The starting nanobody sat against its target, a DUF3892 domain-containing protein, mainly through CDR2 and CDR3, on a surface made largely of loops. All structures and binding outcomes here are computed predictions, untested by experiment. Numbering is sequential along each chain, rather than by an antibody scheme.

Target: MADRQVTHSGKDRDGDITKLCKPGESWTPRTKSDAINDIESKTHTYFVRQQGGQRVDIEVVNGSSGKYLRTDRDKTTKNNLDDLPDC

Starting design: DVQLVESGGGLVHPGGSLRLSCAASGRTFSTNTMGWFRQAPGKDREFVAAIKLSRGITYYADSVQGRFTISRDNDKNSVYLQMNSLKPEDTAVYYCAAGWGSVRSFEPPDVEYWGRGTQVTVSS

In CDR2, Lys52 and Arg55 formed salt bridges with target Asp16 and Asp86. In CDR3, Arg104 paired with target Asp14 and Glu112 with target Arg73, while Trp100 lay against target Tyr68, Arg70 and Asn79. This design was the first baseline.

When Phe29Leu was applied, contact with the target was predicted to persist about unchanged. This CDR1 phenylalanine had only grazed target Thr77 and Lys78, and leucine still brushed Lys78, so the ring seemed to offer little. The baseline stayed.

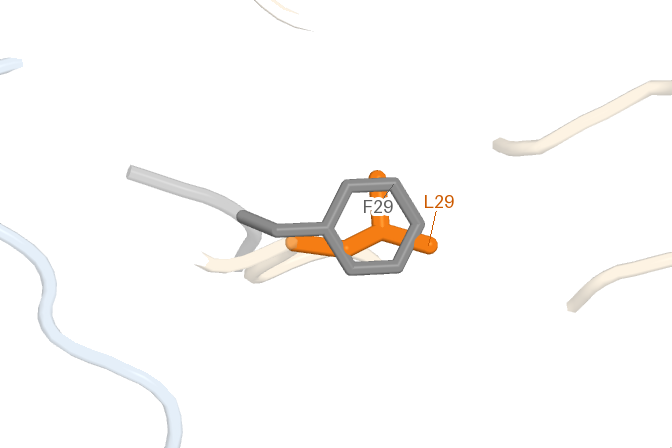
Phe29Leu, with the old side chain gray and the new one orange; target residues, blue in these close-ups, are too distant to appear here. Each close-up shows one of several predicted models, with close polar atoms joined by dashes; the text counts only contacts that most of the models share.

Carrying Lys52His, the binder was predicted to attach far less firmly. Lysine had rested on target Gly15 and paired with Asp16, whereas the variant had no reliable pose. Histidine, shorter and mostly neutral, probably could not sustain that salt bridge.

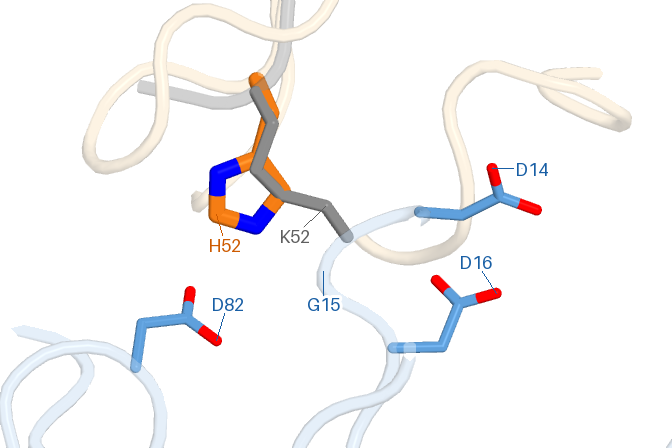
Lys52His beside target Asp14, Gly15, Asp16 and Asp82.

The predicted affinity conferred by Trp100Ser/Glu107Arg/Glu112Asp trailed that of the baseline. The substitutions removed the tryptophan's broad surface, reversed a charge beside target Ser64 and shortened the partner of target Arg73. With the pose uncertain, their effects could not be separated.

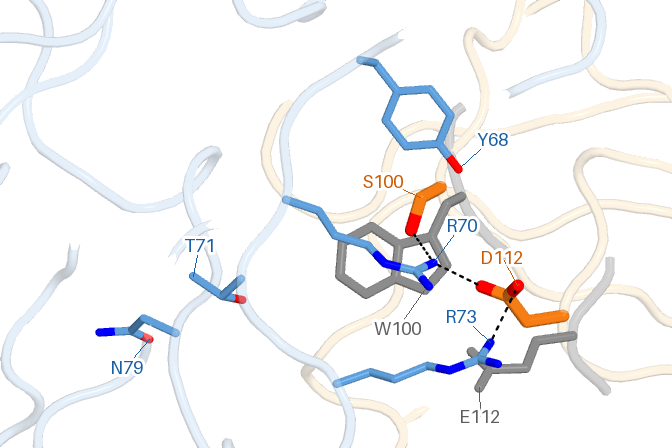
Trp100Ser and Glu112Asp near target Tyr68, Arg70, Arg73 and Asn79.

Computationally, the binder carrying Ser30Arg/Arg104Pro/Asp110Glu bound unfavorably compared with the baseline. No dependable pose emerged. Ser30 had been peripheral, but proline removed the charge facing target Asp14, and glutamate lengthened a side chain hydrogen-bonded to target Ser64. Either could have hurt.

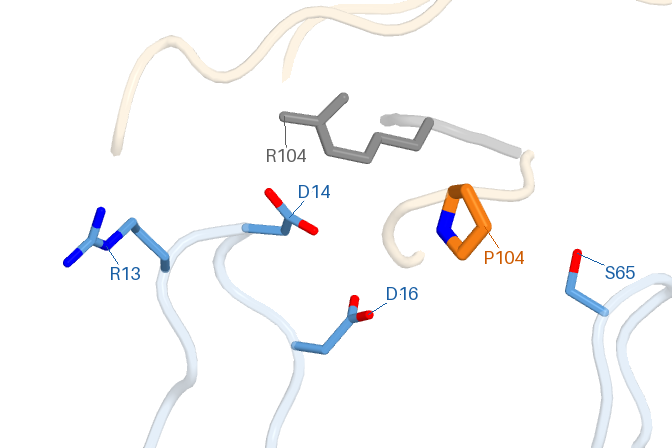
Arg104Pro near target Arg13, Asp14, Asp16 and Ser65.

Following Phe29Leu/Trp100Ser, the binder was expected to bind less tightly, and its placement became uncertain. Since Leu29 alone had been neutral, the likely cost was losing the tryptophan's packing against target Tyr68, Arg70 and Asn79.

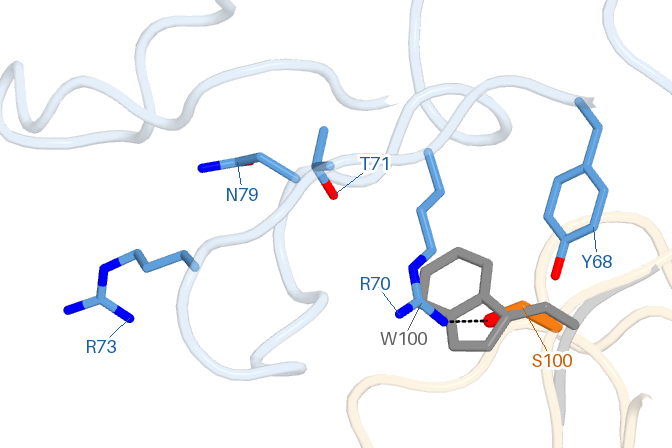
Trp100Ser near target Tyr68, Arg70, Arg73 and Asn79.

The Phe29Leu/Lys52Arg variant gave a predicted affinity gain and became the baseline. Arginine kept the salt bridge to target Asp16, added one to Asp82 and hydrogen-bonded to the Gly15 backbone. Its broad guanidinium group can serve several acceptors at once, and with Leu29 neutral alone, that probably explained the gain.

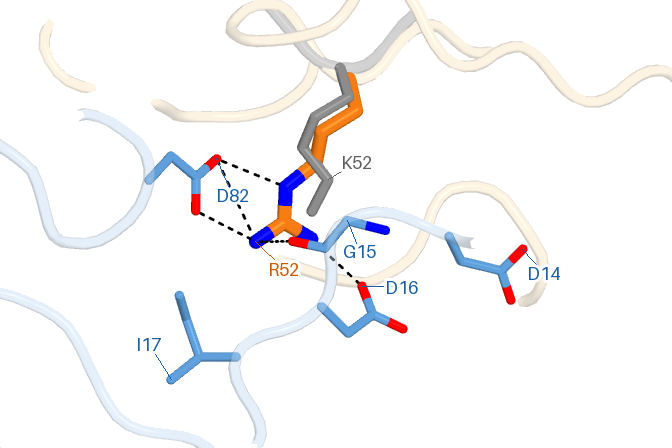
Lys52Arg among target Asp14, Gly15, Asp16 and Asp82.

When Arg52Tyr/Arg104His was applied, contact with the target was predicted to weaken greatly. The binder's arginines had engaged target Asp14, Asp16 and Asp82, and without them it found no convincing pose. Largely uncharged rings presumably suited this acidic patch poorly.

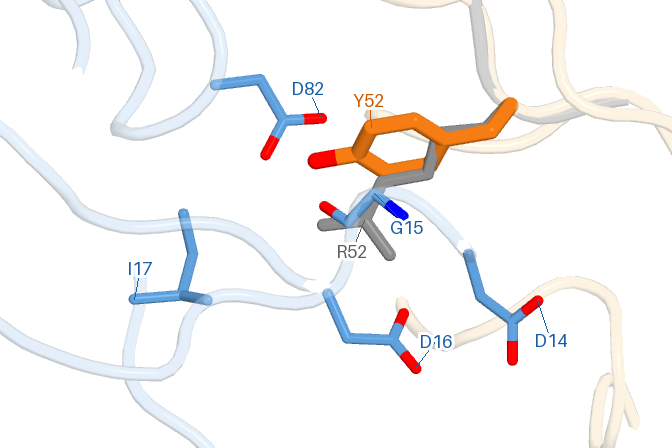
Arg52Tyr laid onto the earlier design's pose, near target Gly15, Asp16 and Asp82.

Carrying Arg27Tyr/Glu112Met, the binder was predicted to attach less firmly. Arg27 in CDR1 had skimmed target Thr76, and Glu112 had paired with target Arg73; neither replacement kept a steady contact. The lost salt bridge was one possible cause, though the substitutions were not separated.

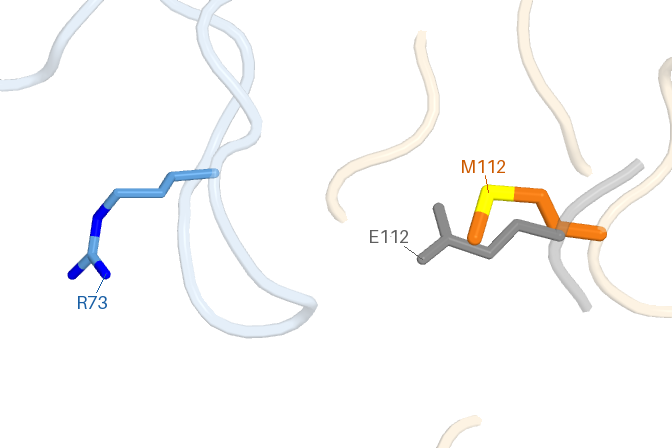
Glu112Met beside target Arg73.

The predicted affinity conferred by Arg52Lys/Ser102Tyr fell below that of the baseline. In CDR3, tyrosine traded serine's hydrogen bond to target Asp16 for packing on Asp16 and Tyr68 and hydrogen bonds to target Lys32 and the Lys67 backbone. Lysine, meanwhile, gave up the bonds to target Asp82 and the Gly15 backbone, which the tyrosine apparently could not offset.

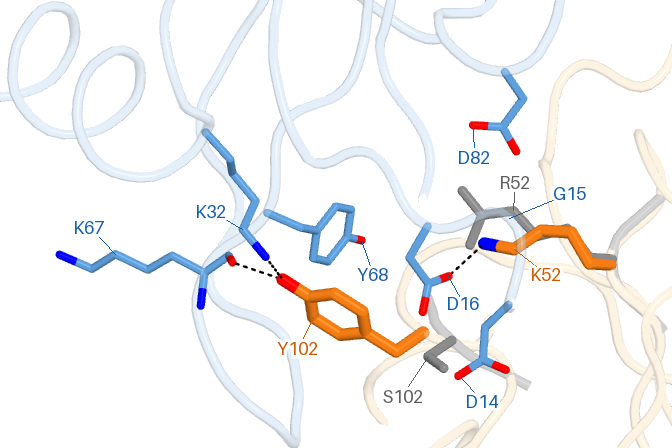
Arg52Lys and Ser102Tyr with target Asp16, Lys32, Lys67, Tyr68 and Asp82.

Computationally, the binder carrying Thr31Val/Glu107Arg bound favorably compared with the baseline, and replaced it. The contacts did not explain why. Valine in CDR1 lost threonine's faint touch on target Asn80, arginine only skimmed target Ser64 and Ser65 where glutamate had packed on Ser64, and binder Glu112 stopped packing against target Arg73.

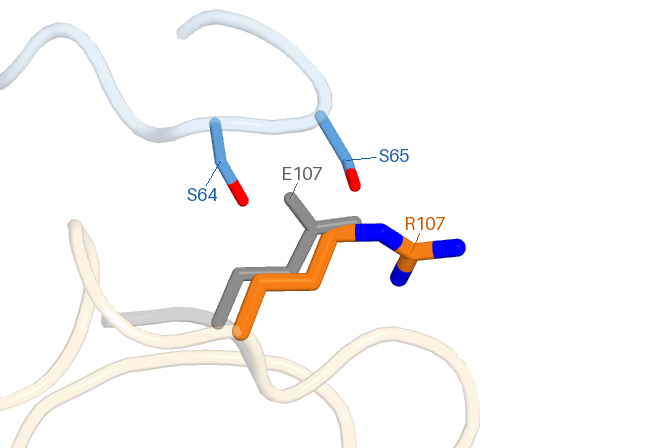
Glu107Arg near target Ser64 and Ser65.

Following Gly101Leu/Val103Phe/Glu112Asp, the binder was expected to bind far less tightly. Two previously unengaged CDR3 positions reached the target, Leu101 against Tyr68 and Phe103 through a backbone hydrogen bond to Asp16. However, Asp112 held only target Arg73, where glutamate by now also reached Arg70. The pose shifted, costing the binder its Arg52 bond to the target Gly15 backbone, Trp100 packing on Tyr68 and Ser105 bond to Ser65. The baseline stayed.

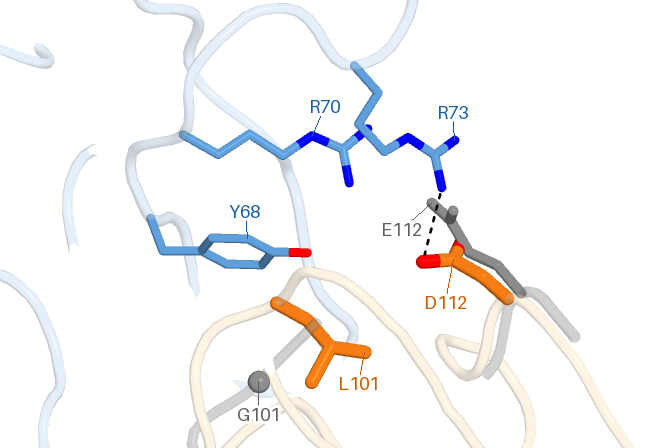
Glu112Asp and Gly101Leu with target Tyr68, Arg70 and Arg73.

The Ile57Arg/Arg104His variant gave a predicted affinity loss. In CDR2, Arg57 added a salt bridge to target Asp14, which isoleucine had merely packed against, while His104 reduced the old salt bridge there to a hydrogen bond. Supplying the charge from another loop did not seem an adequate exchange.

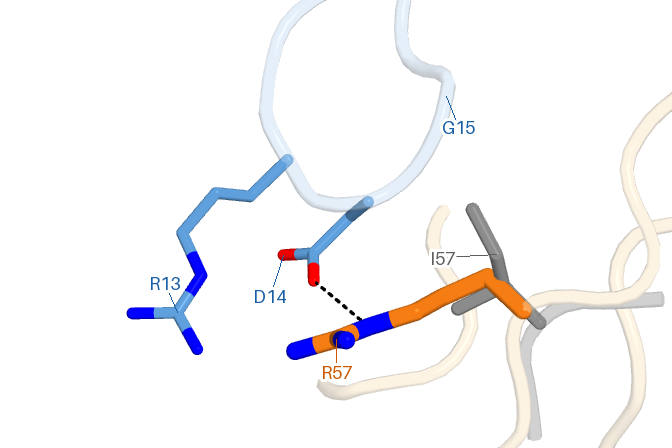
Ile57Arg beside target Arg13, Asp14 and Gly15.

When Thr33Ile/Gly101Leu/Val103Phe was applied, contact with the target was predicted to strengthen, giving a new baseline. Leu101 again met target Tyr68, and the Phe103 backbone bonded to Asp16. The pose shifted: binder Arg27 bonded to the target Arg73 backbone, Arg52 to the Asp14 backbone and Asn32 to Asp82, while Trp100 left Tyr68 and Ser102 lost its Asp16 bond. Neither residue at CDR1 position 33 held a steady target contact, so any effect there was probably indirect.

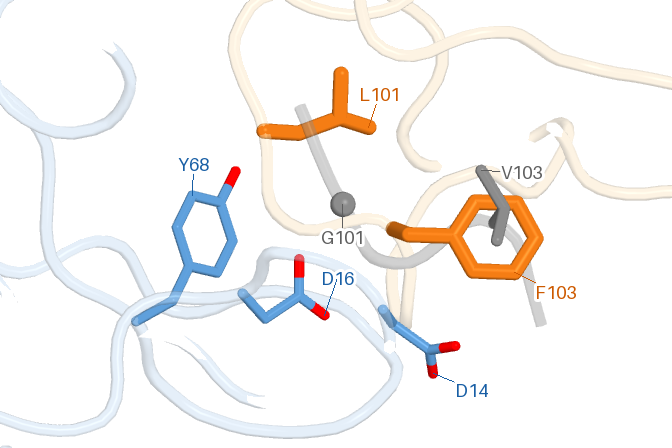
Val103Phe and Gly101Leu with target Asp14, Asp16 and Tyr68.

Carrying Asn32Tyr/Arg104Gly, the binder was predicted to attach much less firmly, with no trustworthy pose. Asn32 had hydrogen-bonded to target Asp82, and Arg104 now used its backbone to bond to target Asp16 and Ser65. Tyrosine may have crowded the first site, or glycine loosened the loop at the second.

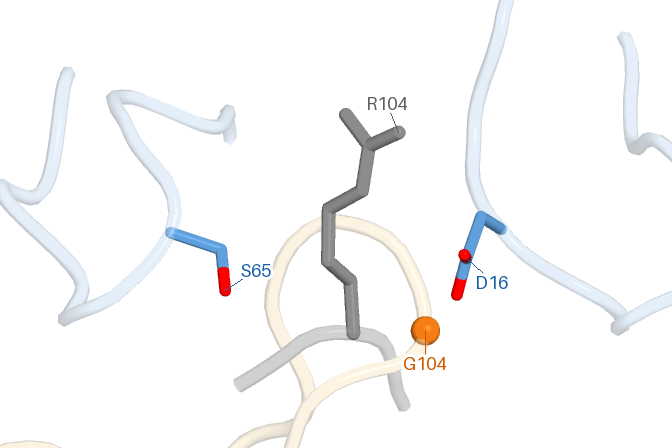
Arg104Gly near target Asp16 and Ser65.

The predicted affinity conferred by Glu112Asp roughly equaled that of the baseline, which was retained. The shorter acid kept target Arg73 but lost Arg70, evidently at little cost. This variant differed from the much poorer Gly101Leu/Val103Phe/Glu112Asp design only by Ile33, which pointed to that isoleucine as helping the binder accommodate the bulkier CDR3.

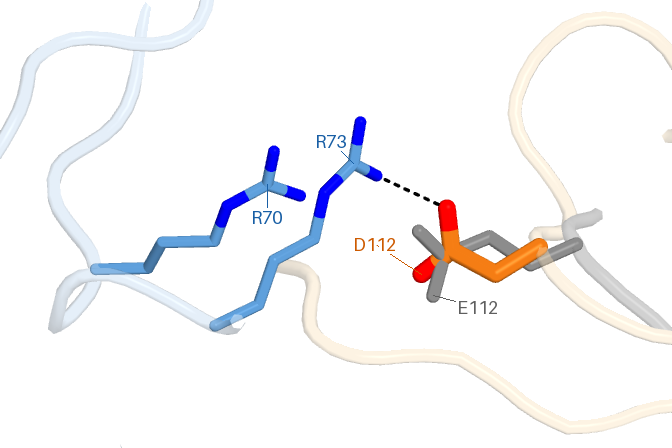
Glu112Asp beside target Arg70 and Arg73.

Computationally, the binder carrying Leu101Arg/Asp110Tyr/Tyr113Asn bound very unfavorably compared with the baseline, and its pose was unresolved. Tyr113 had scarcely reached target Arg73. The likelier costs were putting a charge where leucine lay on target Tyr68 and a bulky ring where aspartate bonded to target Ser64.

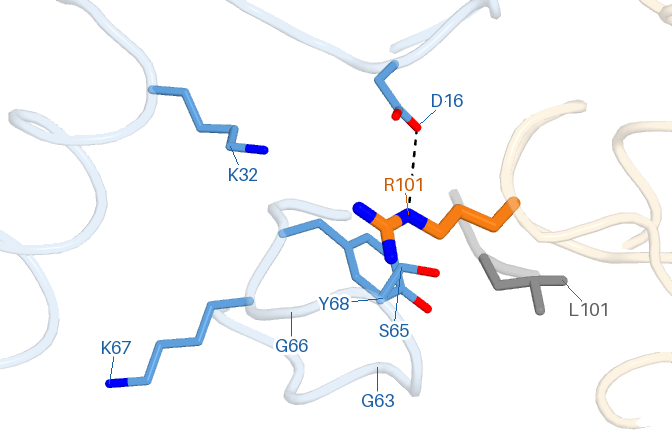
Leu101Arg near target Asp16, Lys32, Lys67 and Tyr68.

Following Ser54Lys/Arg104Gly, the binder was expected to bind far less tightly, again without a credible pose. Ser54 in CDR2 had hydrogen-bonded to target Asp83, and lysine, though complementary in charge, may have been too long. Gly104 was shared with an earlier large loss, so loop flexibility was also a suspect.

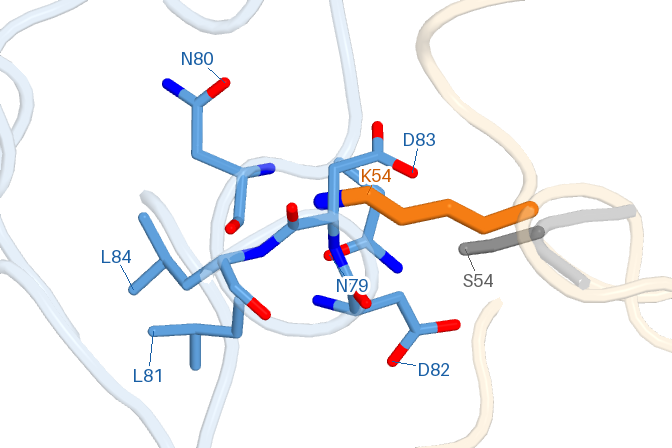
Ser54Lys laid onto the earlier design's pose, near target Asp82, Asp83 and Leu84.

The Trp100Ser variant gave a predicted affinity gain and became the baseline. Serine kept the backbone hydrogen bond to target Arg70 while giving up packing on Arg70 and Arg73. Binder Arg27 gained a bond to the target Thr76 backbone, and Ser102 settled against Asp16. Earlier variants with this substitution had lost ground, but with Leu101 now covering target Tyr68, the tryptophan may have become an obstruction.

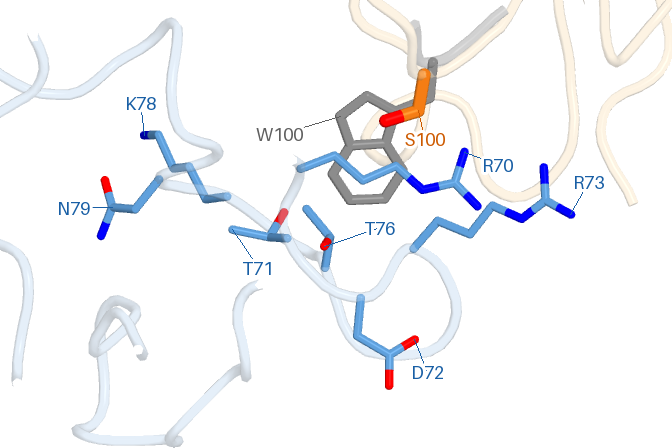
Trp100Ser near target Arg70, Arg73, Thr76 and Asn79.

When Glu112Gln was applied, contact with the target was predicted to remain much the same, and the baseline stood. Glutamine lost the salt bridges to target Arg70 and Arg73 but still lay against Arg73, suggesting that charge here was dispensable in this pose.

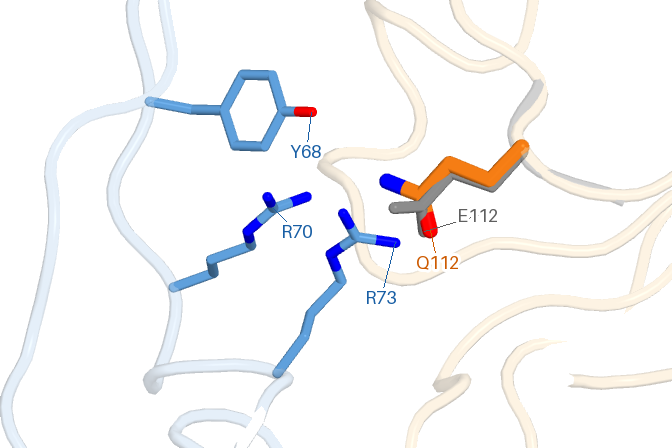
Glu112Gln beside target Tyr68, Arg70 and Arg73.

The best design therefore carried Phe29Leu/Thr31Val/Thr33Ile/Lys52Arg/Trp100Ser/Gly101Leu/Val103Phe/Glu107Arg. It was predicted to bind far better than the start, with a confidently modelled interface.

Final design: DVQLVESGGGLVHPGGSLRLSCAASGRTLSVNIMGWFRQAPGKDREFVAAIRLSRGITYYADSVQGRFTISRDNDKNSVYLQMNSLKPEDTAVYYCAAGSLSFRSFRPPDVEYWGRGTQVTVSS

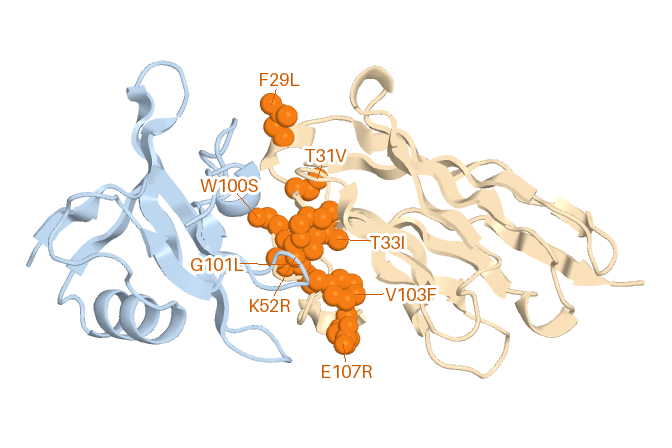
The whole final complex, with the target pale blue, the binder pale orange and side chains that differ from the start as orange spheres.

The predictions favored, most clearly, arginine at binder position 52, bridging target Asp16 and Asp82 and bonding to the Asp14 and Gly15 backbone. Around it, binder Asn32, Ser54 and Arg55 met target Asp82, Asp83 and Asp86, while Arg27 held the target backbone at Arg73, Asp74 and Thr76. In CDR3, they favored hydrophobic Leu101 on target Tyr68, backbone bonds from positions 103 and 104 to Asp16, and Asp110 against Ser64. The bulkier loop fared well alongside Ile33, and only in that setting did a small residue at 100 help. Binder position 112 tolerated aspartate or glutamine in the later designs.

The predictions argued against rings at binder position 52 and against replacing Arg104, although that residue was never changed alone. Bulky replacements for the binder's small polar residues at 32, 54 and 110 also appeared only in poorer combinations, and adding contacts did not by itself improve predicted binding.